Scientist: This site on the sporulation phosphorelay protein KapB mixes lysines and polar side chains with a few nonpolar ones. How does a minibinder grip a surface that water solvates so well?

The target sequence is: MHVEFIQAKYKTGVYIGELLEKRESEQKGLMKVLAVVKHPTQGDLHQPKQSDVAYFHQRKALAEFEKTWVPLATVTLYKGEVPSYKDSLKTAWQEKYDQLSTKQTPFAQLSIQHLKELRTEYGI

The starting binder is: QSPYSPEELERIIREFRRVLERMKRNGADPEAIEALGDYILYVLEYASPDHARRMAEIYRELMALLQ

Colleague: At the outset, the binder's second and third helices lie against the site. All structures and outcomes here are computed, so experiments might show something different.

Scientist: The first round is A35D, in binder helix 2, where alanine has no steady target contact. Before I order it, is it predicted to hurt binding?

Colleague: No, it should help, and it becomes the reference, the design we build on. D35 forms a salt bridge with target K49, and binder E31 gains bridges to target K49 and K103. Charge pairing probably explains the gain.

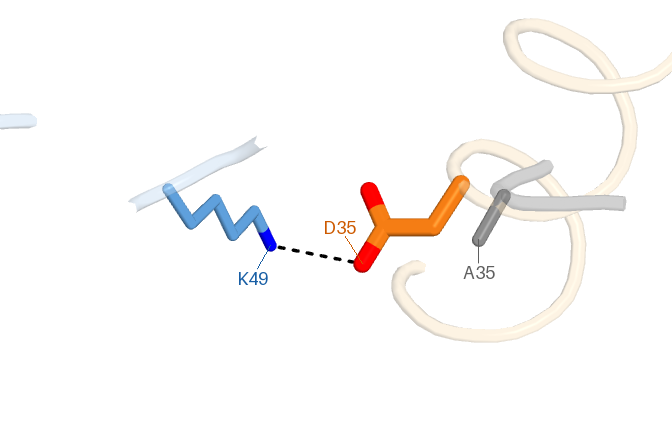
A35D beside target K49, with the old side chain gray, the new one orange and target residues blue. Each close-up shows one of several predicted models, with close polar atoms joined by dashes; some don't hold up in repeat predictions, and the text doesn't count them.

Scientist: Next come K24R in helix 1 and L44F in helix 2. Neither old residue steadily touches the target. Is the pair worth pursuing?

Colleague: Yes, predicted binding improves, and both edits carry forward. R24 has no steady contact, while F44 rests against target Q27, K28 and P71. The ring seems to reach farther than leucine, though this round cannot separate the edits.

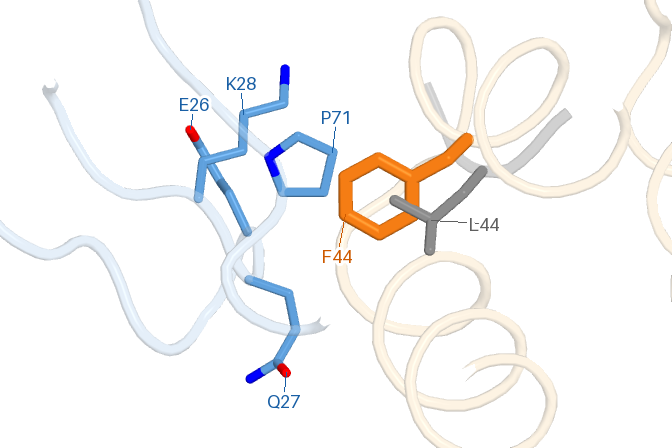
L44F with target E26, Q27, K28 and P71.

Scientist: In helix 2, E31R replaces an acid paired with target K49, and L41K a leucine against target K9, P71 and T74. Does this bind more strongly than the reference?

Colleague: No, it is predicted to be far weaker, with no reliable bound arrangement. Repulsion from target lysines and lost nonpolar packing could both contribute.

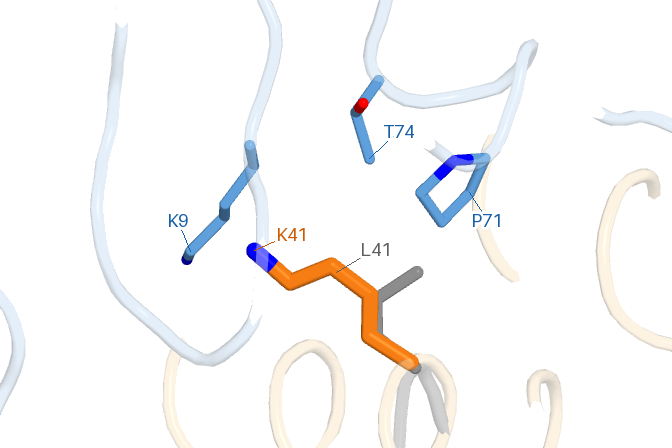
L41K laid onto the earlier design's pose, with target K9, P71 and T74.

Scientist: Binder D38, in helix 2, forms a salt bridge with target K9. Does D38S hurt?

Colleague: Yes, modelled binding suffers badly. Serine only grazes target T12, and binder F44 loses target K28. Losing the charge pair is the likely cost.

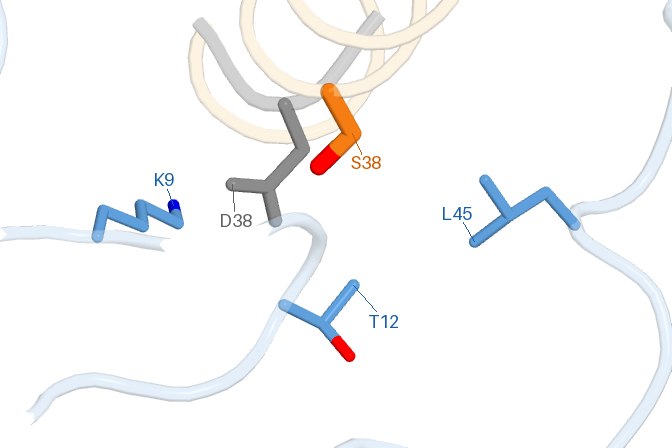
D38S with target K9, T12 and L45.

Scientist: D35M and F44R replace the acid paired with target K49 and the ring against target Q27, K28 and P71. Is that worth pursuing?

Colleague: No, predicted binding is far worse, and the binder has no convincing placement. Removing an acid and putting a charge in the ring's place may each do harm.

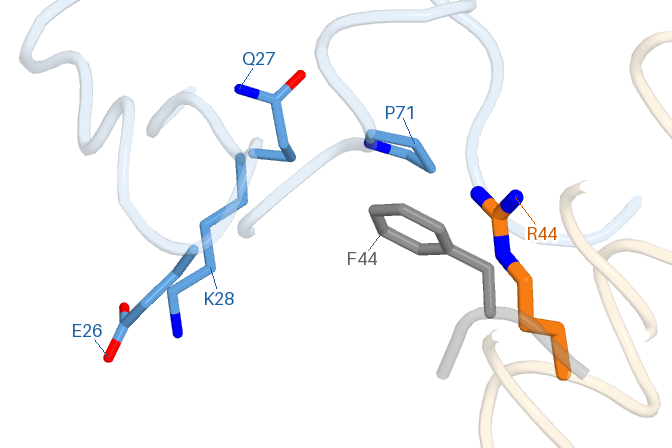
F44R with target E26, Q27, K28 and P71.

Scientist: Binder A56, in helix 3, sits against target Q27. Is A56I stronger than the reference?

Colleague: No, much weaker in the prediction. Isoleucine touches target Q27 and A73, but binder R60 loses both, including its hydrogen bond to Q27, and binder L41 loses target K9. The extra bulk may displace useful contacts.

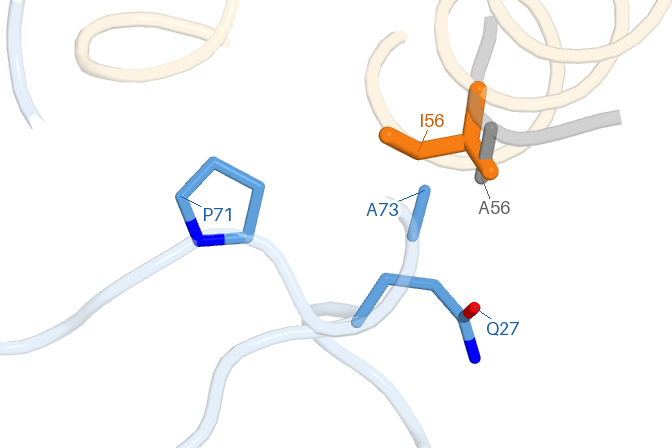
A56I with target Q27, P71 and A73.

Scientist: D38T again replaces the aspartate paired with target K9. Before it goes on the order sheet, does it hurt?

Colleague: Yes, expected binding falls sharply. Threonine just brushes target T12, and a hydroxyl apparently cannot stand in for the carboxylate.

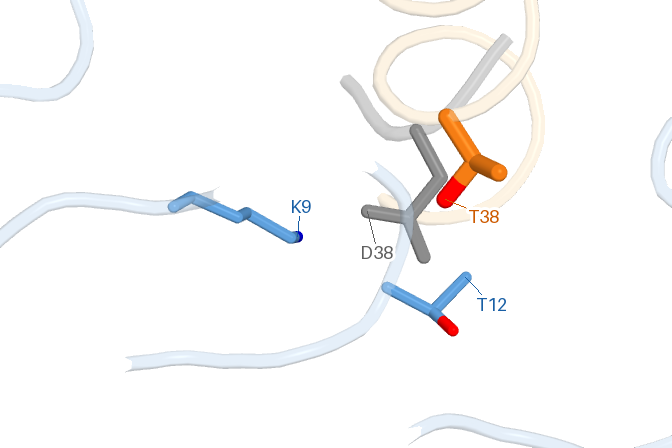
D38T with target K9 and T12.

Scientist: E31D with D38S changes the acids bridging to target K49 and K9, respectively. Is that worth following up?

Colleague: No, computed binding is far worse. D31 holds no steady contact, perhaps for lack of reach, and S38 skims target T12. Binder P49 gains target E26 while F44 loses target K28. D38S alone is already very costly, so the share due to E31D is unclear.

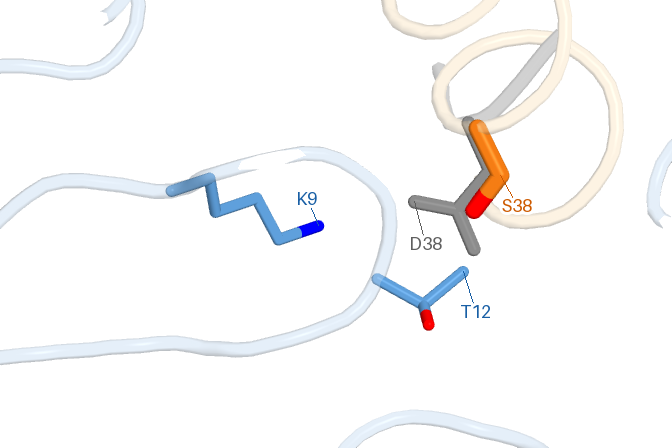
D38S with target K9 and T12.

Scientist: F44L restores leucine where the ring meets target Q27, K28 and P71. Is it stronger than the reference?

Colleague: No, it is predicted to be weaker. Leucine makes no steady contact, and binder A56 and R60 lose theirs, despite some gains along helix 2. With R24 unchanged, this isolates a benefit from phenylalanine, which may also help seat helix 3.

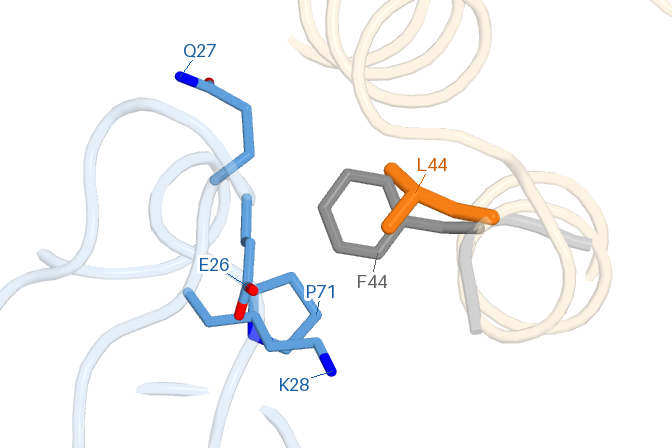
F44L with target E26, Q27, K28 and P71.

Scientist: D35E lengthens an acid paired with target K49. Does binding suffer?

Colleague: No, the prediction is essentially neutral, and the reference keeps D35. Glutamate retains the bridge and also lies against K49, suggesting that charge matters more than length here.

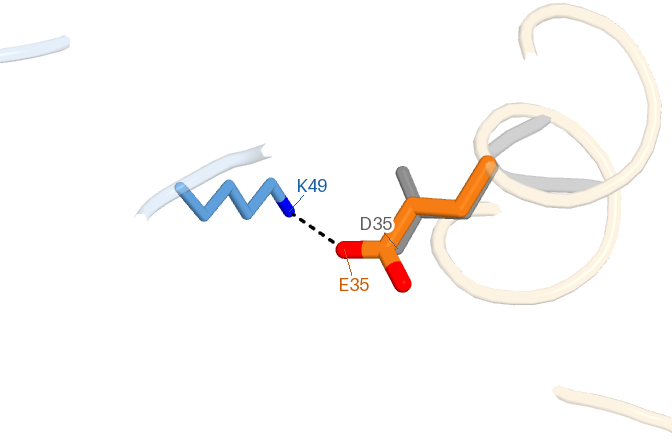
D35E with target K49.

Scientist: D38Y puts an aromatic ring in place of the aspartate bridging to target K9. Is it worth pursuing?

Colleague: No, it should bind far worse. Tyrosine leans on target T12, and binder Y59 gains a hydrogen bond to target K9, but these apparently cannot replace the salt bridge.

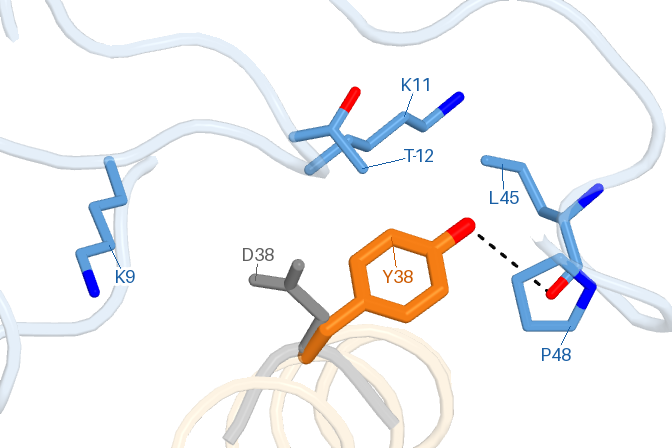
D38Y with target K9, K11, T12, L45 and P48.

Scientist: F44Q puts an amide where the ring contacts target Q27, K28 and P71. Does it beat the reference?

Colleague: No, modelled binding is far weaker, with no dependable bound position. A flexible polar side chain probably cannot supply the ring's broad packing surface.

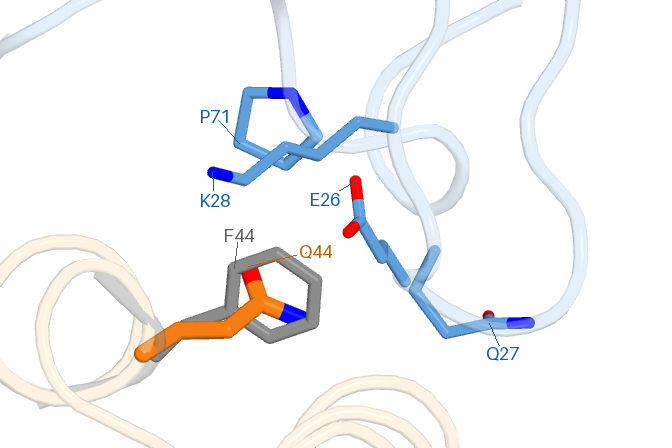
F44Q with target E26, Q27, K28 and P71.

Scientist: Binder Y42, in helix 2, lies against target L45 and H46. Before I order Y42D, does it hurt?

Colleague: No, it is predicted to help, and it becomes the reference. Aspartate keeps both contacts and adds a hydrogen bond to H46, while binder D35 and D38 gain contact with target P48 and T12, respectively. The new bond may explain it, along with more negative charge near target lysines.

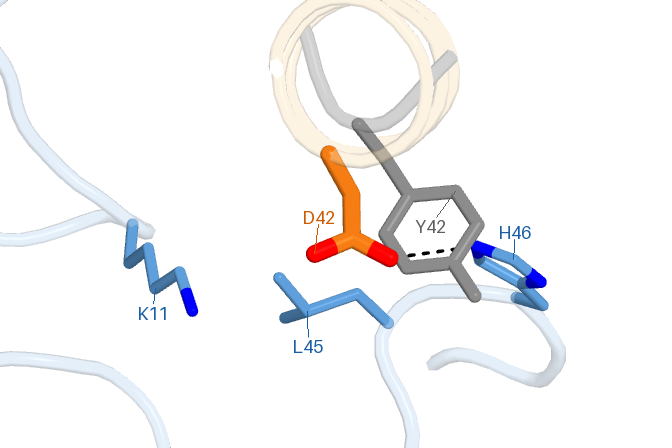
Y42D with target K11, L45 and H46.

Scientist: Binder D38 now touches target T12 as well as bridging to K9. Is D38L worth pursuing?

Colleague: No, predicted binding is far worse. Leucine keeps only T12, binder E34 also loses its bridge to target K9, and D42 loses packing against target H46. Binder R53 and Y59 gain target Q27 and K9, respectively, but the missing charge seems to dominate.

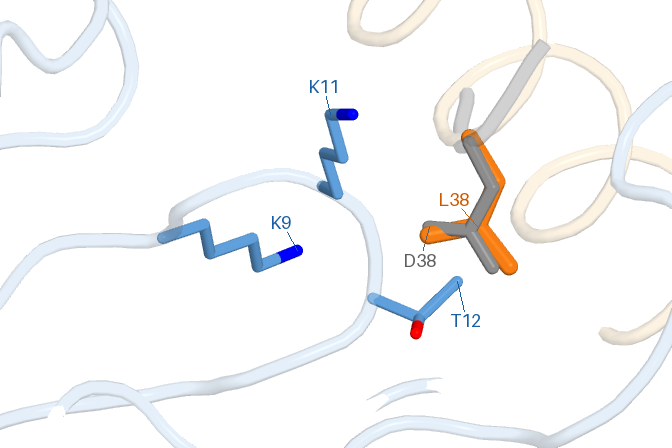
D38L with target K9, K11 and T12.

Scientist: Binder R53, in helix 3, only grazes target S25 and Q27. Is R53S stronger than the reference?

Colleague: No, about equivalent in the prediction, so R53 stays. Serine makes the same faint contacts, suggesting that arginine contributes little.

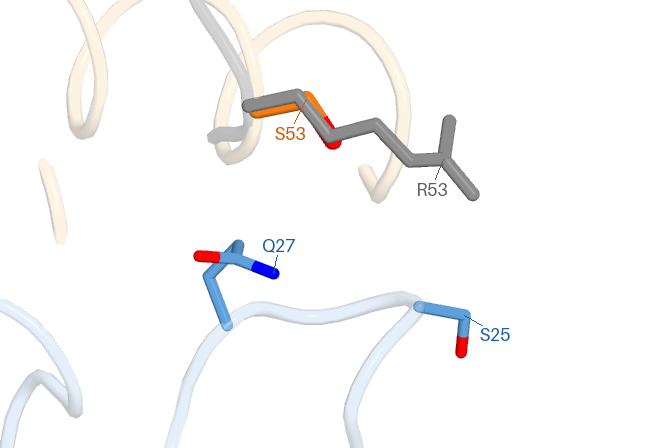
R53S with target S25 and Q27.

Scientist: Does R53T hurt, at that same light contact with target S25 and Q27?

Colleague: No, it should be essentially neutral, and the reference stands. Threonine also just brushes both, as one might expect at the edge of an interface.

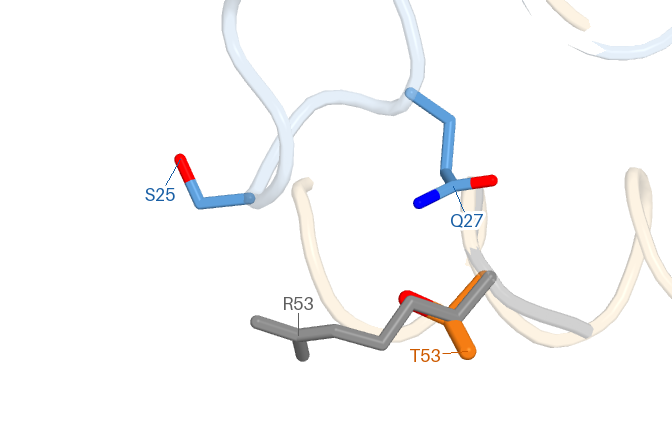
R53T with target S25 and Q27.

Scientist: D42Y and F44N replace the acid against target L45 and H46 and the ring now against target Q27 and P71. Is the pair worth pursuing?

Colleague: No, computed binding is far worse. Y42 keeps the packing without the hydrogen bond, and N44 has no steady contact. Binder D35, Y39 and A56 lose target P48, H46 and Q27, respectively. Earlier rounds suggest that both edits contribute.

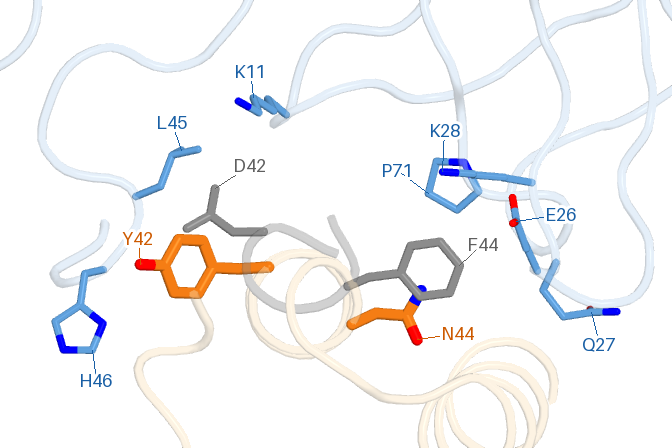
D42Y and F44N with target K11, E26, Q27, K28, L45, H46 and P71.

Scientist: Which design is best overall?

Colleague: The one carrying K24R, A35D, Y42D and L44F, although K24R is never tested alone. It is predicted to bind far better than the start, with a confidently modelled interface.

Its sequence is: QSPYSPEELERIIREFRRVLERMRRNGADPEAIEDLGDYILDVFEYASPDHARRMAEIYRELMALLQ

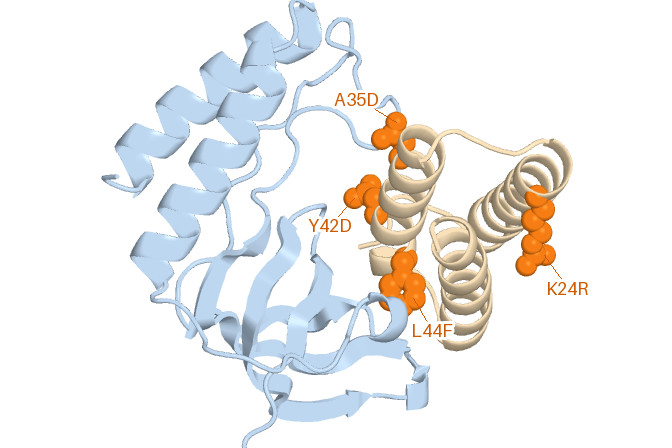
The final complex, with the target pale blue, the binder pale orange and side chains that differ from the start as orange spheres.

Scientist: So what does this target want from a binder?

Colleague: The predictions favor an acidic helix 2. Binder position 38 needs its aspartate facing target K9, since serine, threonine, tyrosine and leucine all fall far short. Position 35 accepts either acid opposite target K49, and position 42 prefers aspartate to tyrosine beside target H46. Binder E34 and E45 also bridge to target K9 and K11, respectively, though neither is edited.

For packing, they favor phenylalanine at binder position 44 against target Q27 and P71, and a small alanine at 56, which seems to leave room for binder R60. Binder L41 and Y59 add contacts around target T74, while position 53 tolerates small polar residues. Avoid neutralizing D38, replacing F44 with leucine or polar side chains, or crowding position 56. Adding positive charge to helix 2 also looks risky, though that evidence comes only from paired edits.